Q: What is the target, and what are we starting from?

A: The target is a DUF2147 domain-containing protein, and the binder is a 67-residue minibinder.

Q: Here is the target sequence: MIRPLALAALAMSTLAAPAMAQSTDPTGLWQTPTNGGQVRIARCGQALCGTLVTSNNIRSNPGLLDENNSNRALRTRTIRNVQLLSGFTGGPTEWRGGQVYNPEDGRTYRGTITLTNPNTLNLRGCVVAPLCRNQTWTRVR

And here is the starting binder: MLSFEEQKRLLRERLERILAALVANGEITEEEARDHFAMIMRWFEQGEAWLTEDGEIKFGEKPPYNI

A model of the two together, with the target as the first chain:
Amino acid sequence: MIRPLALAALAMSTLAAPAMAQSTDPTGLWQTPTNGGQVRIARCGQALCGTLVTSNNIRSNPGLLDENNSNRALRTRTIRNVQLLSGFTGGPTEWRGGQVYNPEDGRTYRGTITLTNPNTLNLRGCVVAPLCRNQTWTRVR
Amino acid sequence: MLSFEEQKRLLRERLERILAALVANGEITEEEARDHFAMIMRWFEQGEAWLTEDGEIKFGEKPPYNI
């Protein structure tokens, strides 16, 4: 009785990890420099948008309302998950013409997002140029 | 070192000139200029805006969009 030794040659299909292009991807969860804020940036059609996931104020009062909004119909919504960022277009590293909503004063500012490296972005918000402020946000994930 | 009142006066003067130029070139209305003026002077009172030595208006660690 002859047993054939079957050498099963496993074809090693090396699946290359598709780790390309993360250096130009602004989406994800971002830490703001103040108020313990975290903002989730996502794509909304051709534009970037962002929602407020948490902050020190939200953690202290999860029912916190958008009471300062200039639109009275929106004043009864909670601040949690409010859209802070909208309409940022362009890329691959700079998105312009966006809006930044600030619940503390109920105002919307013109903004620019610049991805300075995969884990750091700059948010520039303007009352009107040249009256602008920059923030550095760091990636959480 | 300038006193608080002197810093306030200089910032007010610079801000007035900037906003007046923006109105004159049609970028904002007079009403928008008054609103921006009041807001930025309030930020100065709160320590959230100041005038630099080279005459630029800067904003504090807390952004105008407190996120």

Where do they meet?

A: On a set of target strands and neighboring loops. The binder's helices and second strand cover the target's hydrophobic V127, V128 and L131, while binder D35 forms a salt bridge with target R107. All structures and effects on binding here are computed predictions, not measurements.

Q: Does R14Q weaken the interaction?

A: No, the predicted interaction tightens, and this variant becomes the working design. Neither residue at this first-helix position keeps a steady contact with the target, so the effect may be indirect. Elsewhere, binder I18 now meets target P130, and binder Y65 hydrogen-bonds to the backbone of target R133.

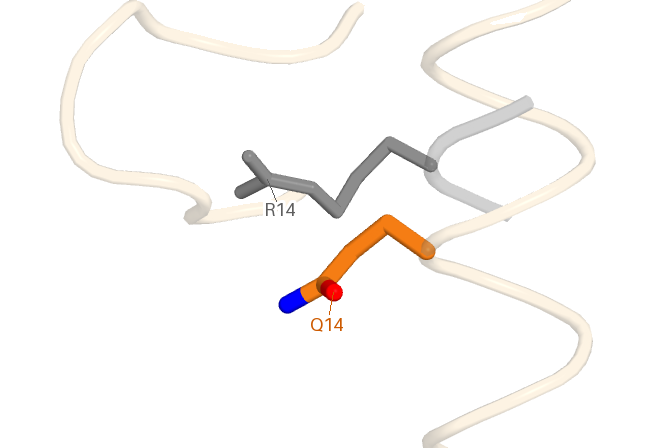
R14Q, with the old side chain gray and the new one orange; target residues, blue in close-ups, are too distant to appear here. Only one of the repeated predictions is pictured each time, with dashes for its possible hydrogen bonds; a bond that most other predictions lack is treated as absent in the text.

Q: Does the binder bind better with P63Y, P64H and Y65D?

A: No, it is predicted to bind worse, with no reliable placement. In the working design's tail loop, P64 rests against target Y109 and R133, and Y65 lies along target L123, G125 and R133 to Q135. Trading a rigid proline and an aromatic ring for polar side chains may unsettle the tail, but the three replacements cannot be judged separately.

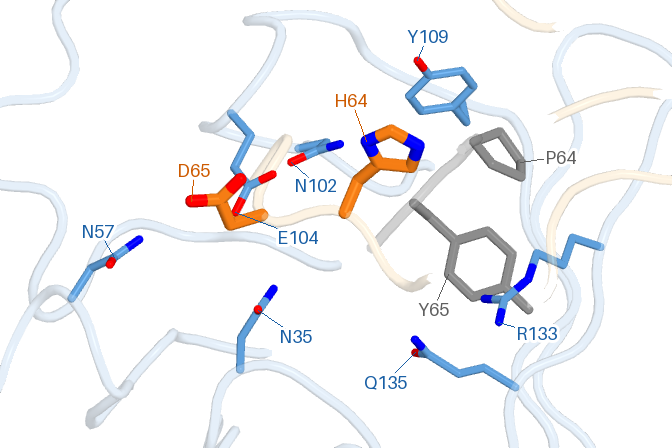
Y65D and P64H laid onto the earlier pose, near target N102, Y109, R133 and Q135.

Q: True or false: a variant with G60D, Y65S and N66L binds about as well as the working design.

A: False; it is expected to bind worse, and its position is uncertain. Beforehand, binder G60 hydrogen-bonds through its backbone to target R133, and binder N66 bonds to target T34. Serine probably cannot reach the partners of binder Y65, though any of these loop replacements could contribute.

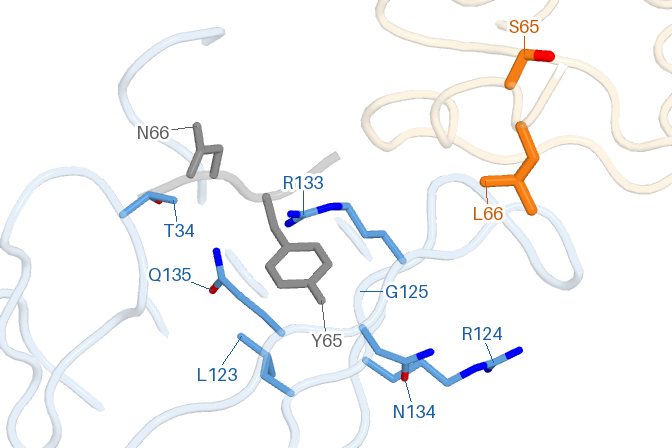
Y65S and N66L laid onto the earlier pose, beside target T34, L123, R133 and Q135.

Q: I'm deciding whether to order H36L. Does it bind better or worse than the working design?

A: Worse; predicted binding drops. H36, on the binder's second helix, rests on target V127, while the leucine variant finds no convincing pose. Greater hydrophobicity alone does not seem to suit this spot.

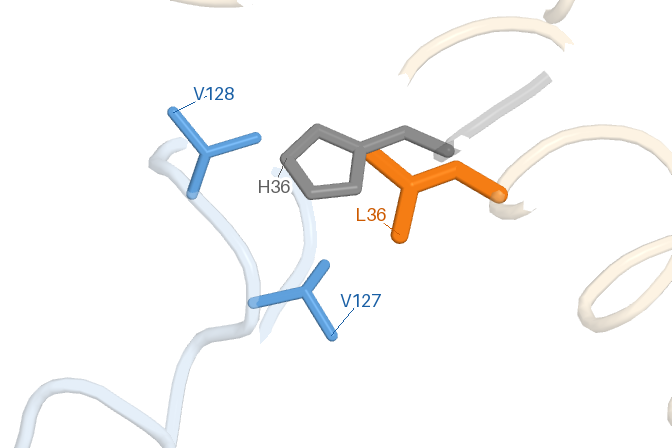
H36L beside target V127 and V128.

Q: Does Y65I weaken the interaction?

A: Yes, it weakens the modelled interaction. The binder's tyrosine hydrogen-bonds to the target backbone at L123 and R133 to Q135. Isoleucine has no hydroxyl and settles instead against target L84, V100 and W137, which apparently does not repay the loss.

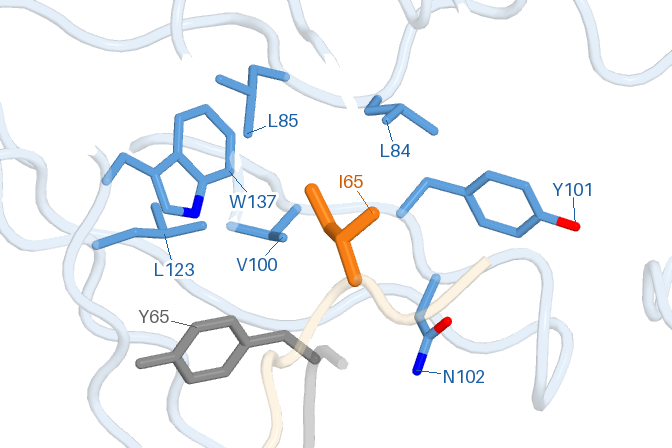
Y65I among target L84, V100, L123 and W137.

Q: Is binding better with I57T?

A: No, it is predicted to be far worse, with no dependable pose. I57, on the binder's second strand, presses against target L131. Threonine is smaller and polar, so it probably covers that leucine poorly.

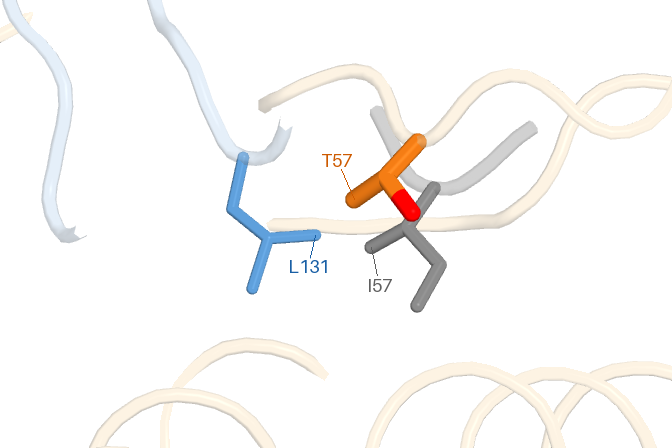
I57T next to target L131.

Q: Claim: the variant with L22A, E61S and K62H and the working design bind about equally. True or false?

A: False; it is predicted to bind far better, and all three replacements carry forward. Binder A22 still touches target V128, and S61 keeps the backbone hydrogen bond to target R133. Binder H62 grazes target N102 and E104, where lysine had no steady partner. Binder E27 also gains a backbone hydrogen bond to target R110. The fit may improve broadly, but no single replacement can take the credit.

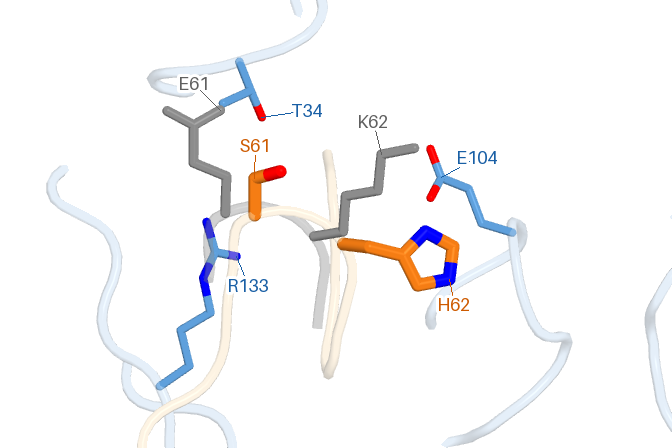
E61S and K62H near target T34, E104 and R133.

Q: If I order H36F, should I expect better or worse binding?

A: Worse; computed binding drops. Phenylalanine touches target V127 as histidine does, but binder I28 loses target V128. The larger ring may nudge the neighboring loop away.

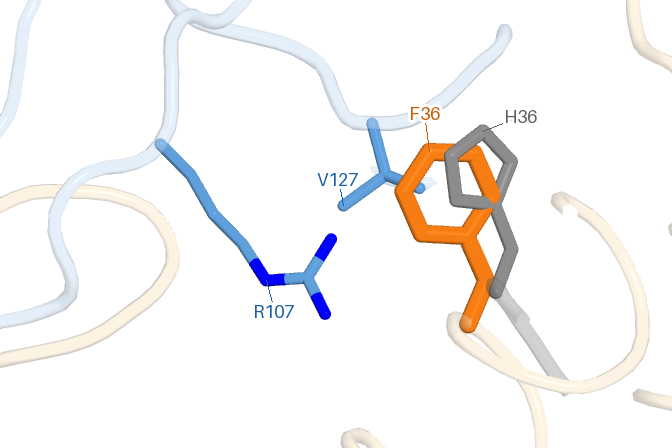
H36F beside target R107 and V127.

Q: Does E27G weaken the interaction?

A: Yes, it is predicted to. This binder loop position keeps its backbone hydrogen bond to target R110 but stops touching target V128, and binder Y65 leaves target N102. Those losses need not be the cause, since glycine may simply make the loop too flexible.

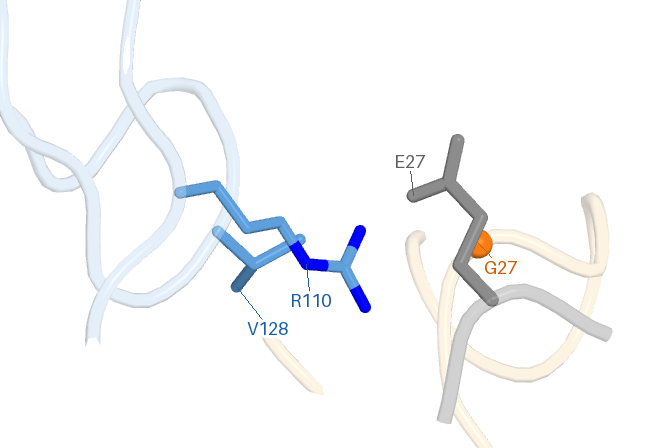
E27G near target R110 and V128.

Q: Does the present working design bind better with H36L?

A: No, far worse in the prediction. Leucine keeps histidine's contact with target V127, yet binder L15, E27 and I28 lose contacts with target L131, R110 and V128, respectively. Since phenylalanine also loses ground, histidine's shape or polarity may help seat this face.

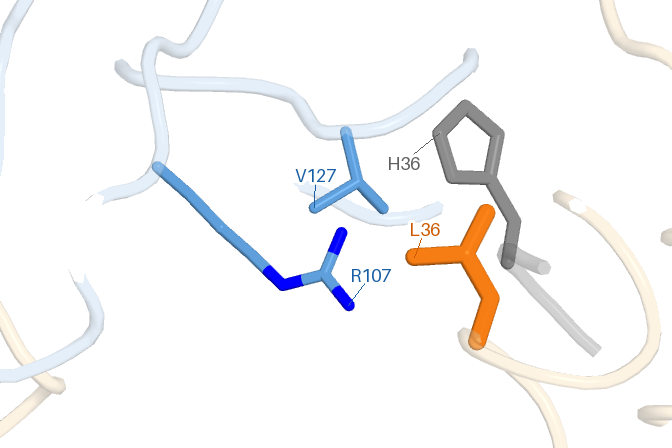
H36L beside target R107 and V127.

Q: True or false: I57L leaves binding about the same.

A: False; modelled binding is far worse. Isoleucine sits against target L131, whereas leucine only brushes it, and binder A22 and I28 come away from target V128. Together with threonine's result, this suggests that the position needs both hydrophobicity and isoleucine's shape.

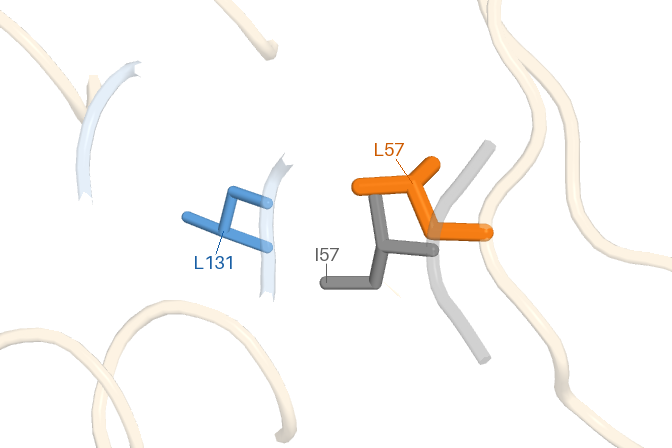
I57L next to target L131.

Q: I'm considering a variant with W43M, P64F and I67L. Better or worse?

A: Far worse, by prediction, and the binder shifts. Its position 43 trades target Y109 and V127 for R133. Its F64 takes up target surface that Y65 had covered, and its position 67 leaves target T32, L84 and W137 for P103 and E104. This rearrangement probably costs well-matched packing, though no replacement is isolated.

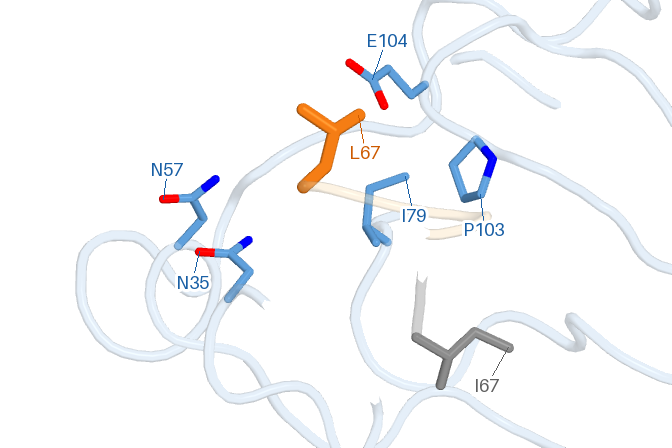
I67L with the old binder laid onto the new pose, near target N35, P103 and E104.

Q: Do E27L, M39A and Y65S together weaken the interaction?

A: Yes, the predicted weakening is large, and no trustworthy pose emerges. In the working design, E27 touches target V128, M39 lies against target R107 and V127, and Y65 both packs and hydrogen-bonds. Shortening the last two plausibly strips away support, but their shares are unknown.

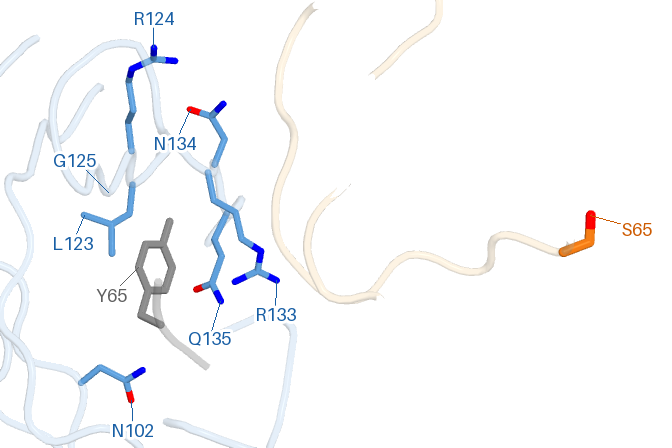
Y65S laid onto the earlier pose, beside target N102, L123, G125 and Q135.

Q: Does the binder do better with D35E, S61E and H62K?

A: No, it is expected to bind far worse. Binder E35 keeps the salt bridge to target R107, but position 61 loses its backbone hydrogen bond to target R133, and position 62 swaps one glancing contact for another. Binder I28 and M39 also lose target V128 and V127. Longer acidic side chains might disturb the seating, though the effects are entangled.

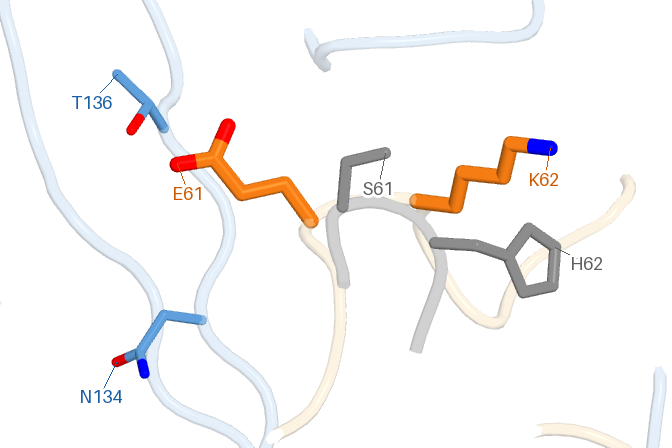
S61E and H62K with the old binder laid onto the new pose, near target N134 and T136.

Q: Claim: P64R and the working design bind about equally. True or false?

A: False; the variant is predicted to bind far worse. Arginine gains a salt bridge to target D105 but gives up proline's contacts with target N102, Y109 and R133. Binder Y65 also loses its hydrogen bond to target L123, suggesting that proline's rigid ring positions its neighbor.

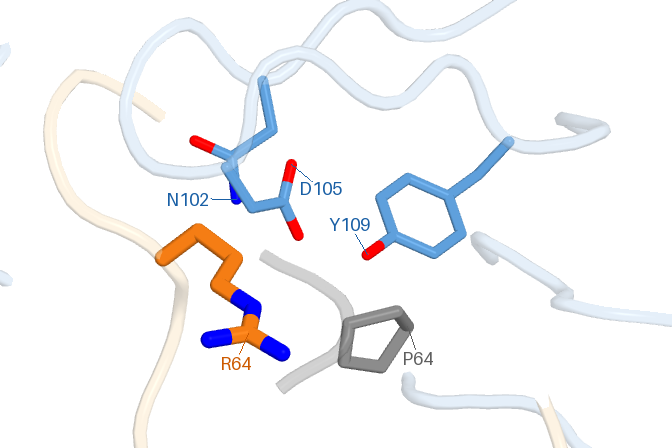
P64R with the old binder laid onto the new pose, near target N102, D105 and Y109.

Q: Before I order I67F, does it bind better or worse than the working design?

A: Better; predicted binding improves, and the replacement is kept. The binder's terminal residue retains its backbone hydrogen bonds to target T32 and T34 and its packing against T32, L84 and W137. It now also reaches target V100 and L123 and bonds to the backbone of target N35. The larger ring appears to fill this hydrophobic patch more fully.

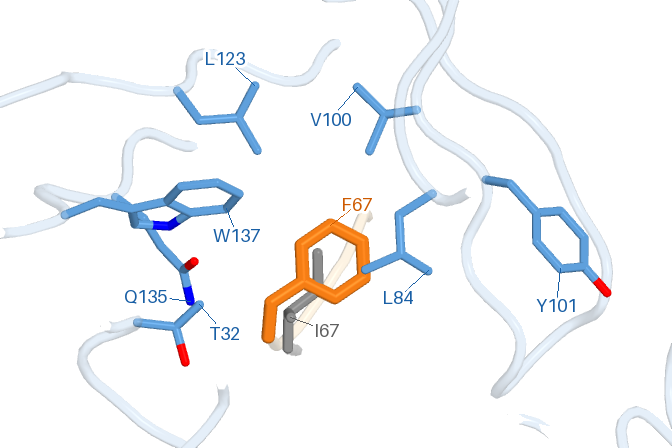
I67F among target T32, L84, V100, L123 and W137.

Q: Does A24E weaken the interaction?

A: No, the computed interaction is essentially unaffected, and the working design keeps alanine. Neither side chain on the binder's first helix steadily touches the target, which probably explains the tolerance.

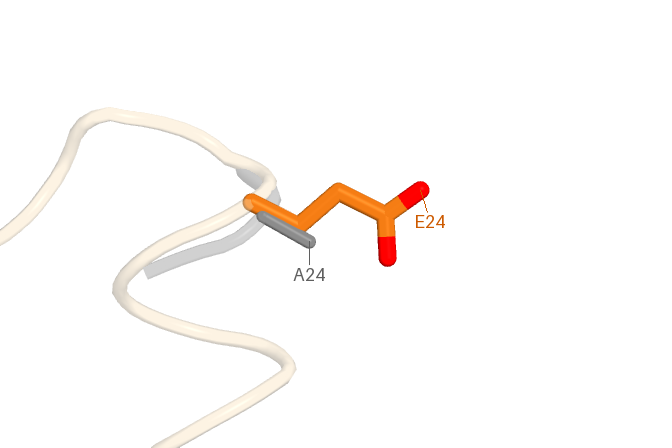
A24E, with no target residue near enough to be drawn.

Q: Does the binder bind better with H62K alone?

A: No, about the same in the prediction, so histidine stays. Its hydrogen bond to target E104 gives way to faint contact with target E104 and R133, so that bond seems dispensable. This hints that D35E or S61E mattered more in the earlier combination, although the working design has since changed.

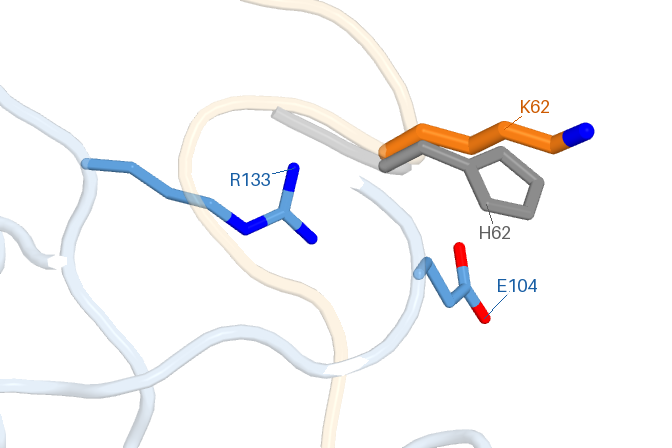
H62K near target E104 and R133.

Q: True or false: E27A and the working design bind about equally.

A: True, as modelled, and glutamate stays. Alanine keeps the backbone hydrogen bond to target R110 and loses contact with target V128, just as glycine did. That supports flexibility as the likelier reason for glycine's penalty.

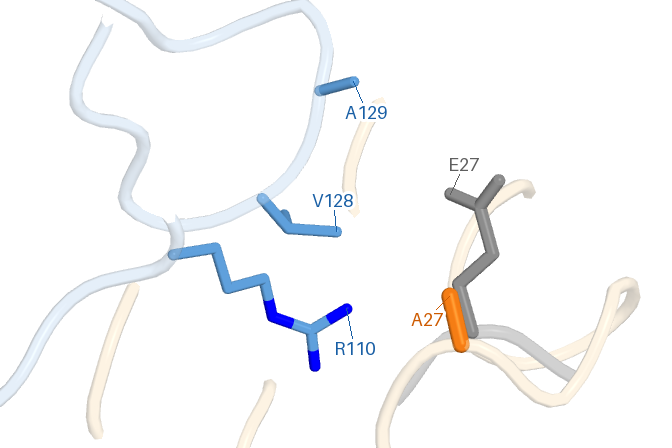
E27A near target R110, V128 and A129.

Q: Which design comes out best overall?

A: The one carrying R14Q, L22A, E61S, K62H and I67F. It is predicted to bind far better than the start, with a confidently modelled interface.

Its sequence is: MLSFEEQKRLLREQLERILAAAVANGEITEEEARDHFAMIMRWFEQGEAWLTEDGEIKFGSHPPYNF

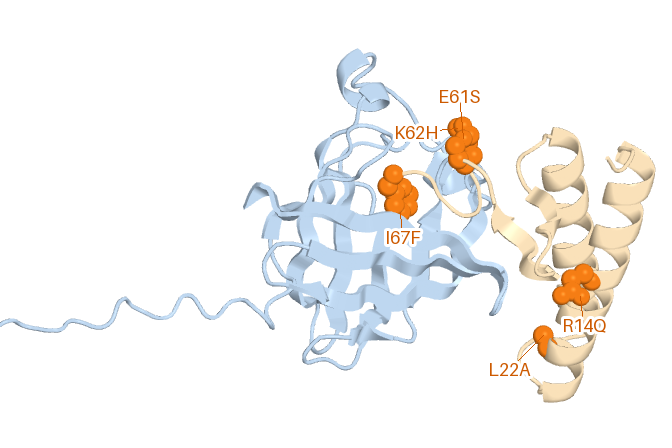
The final complex, with the target pale blue, the binder pale orange and side chains that differ from the start as orange spheres.

Q: What does this target want from a binder?

A: The predictions favor closely fitted packing over target V127, V128 and L131. On the binder, that means isoleucine at 57 and histidine at 36, supported by M39 and W43, with D35 pairing with target R107; those last three are changed only in combinations. They also favor a binder tail with proline at 64, tyrosine at 65 to hydrogen-bond to the target backbone, and phenylalanine at 67 against target L84, V100, L123 and W137.

Binder positions 24 and 62 appear tolerant, and 27 accepts alanine. The predictions argue against glycine at 27, leucine or phenylalanine at 36, even a conservative leucine at 57, losing the tyrosine at 65, or trading the proline at 64 for a salt bridge.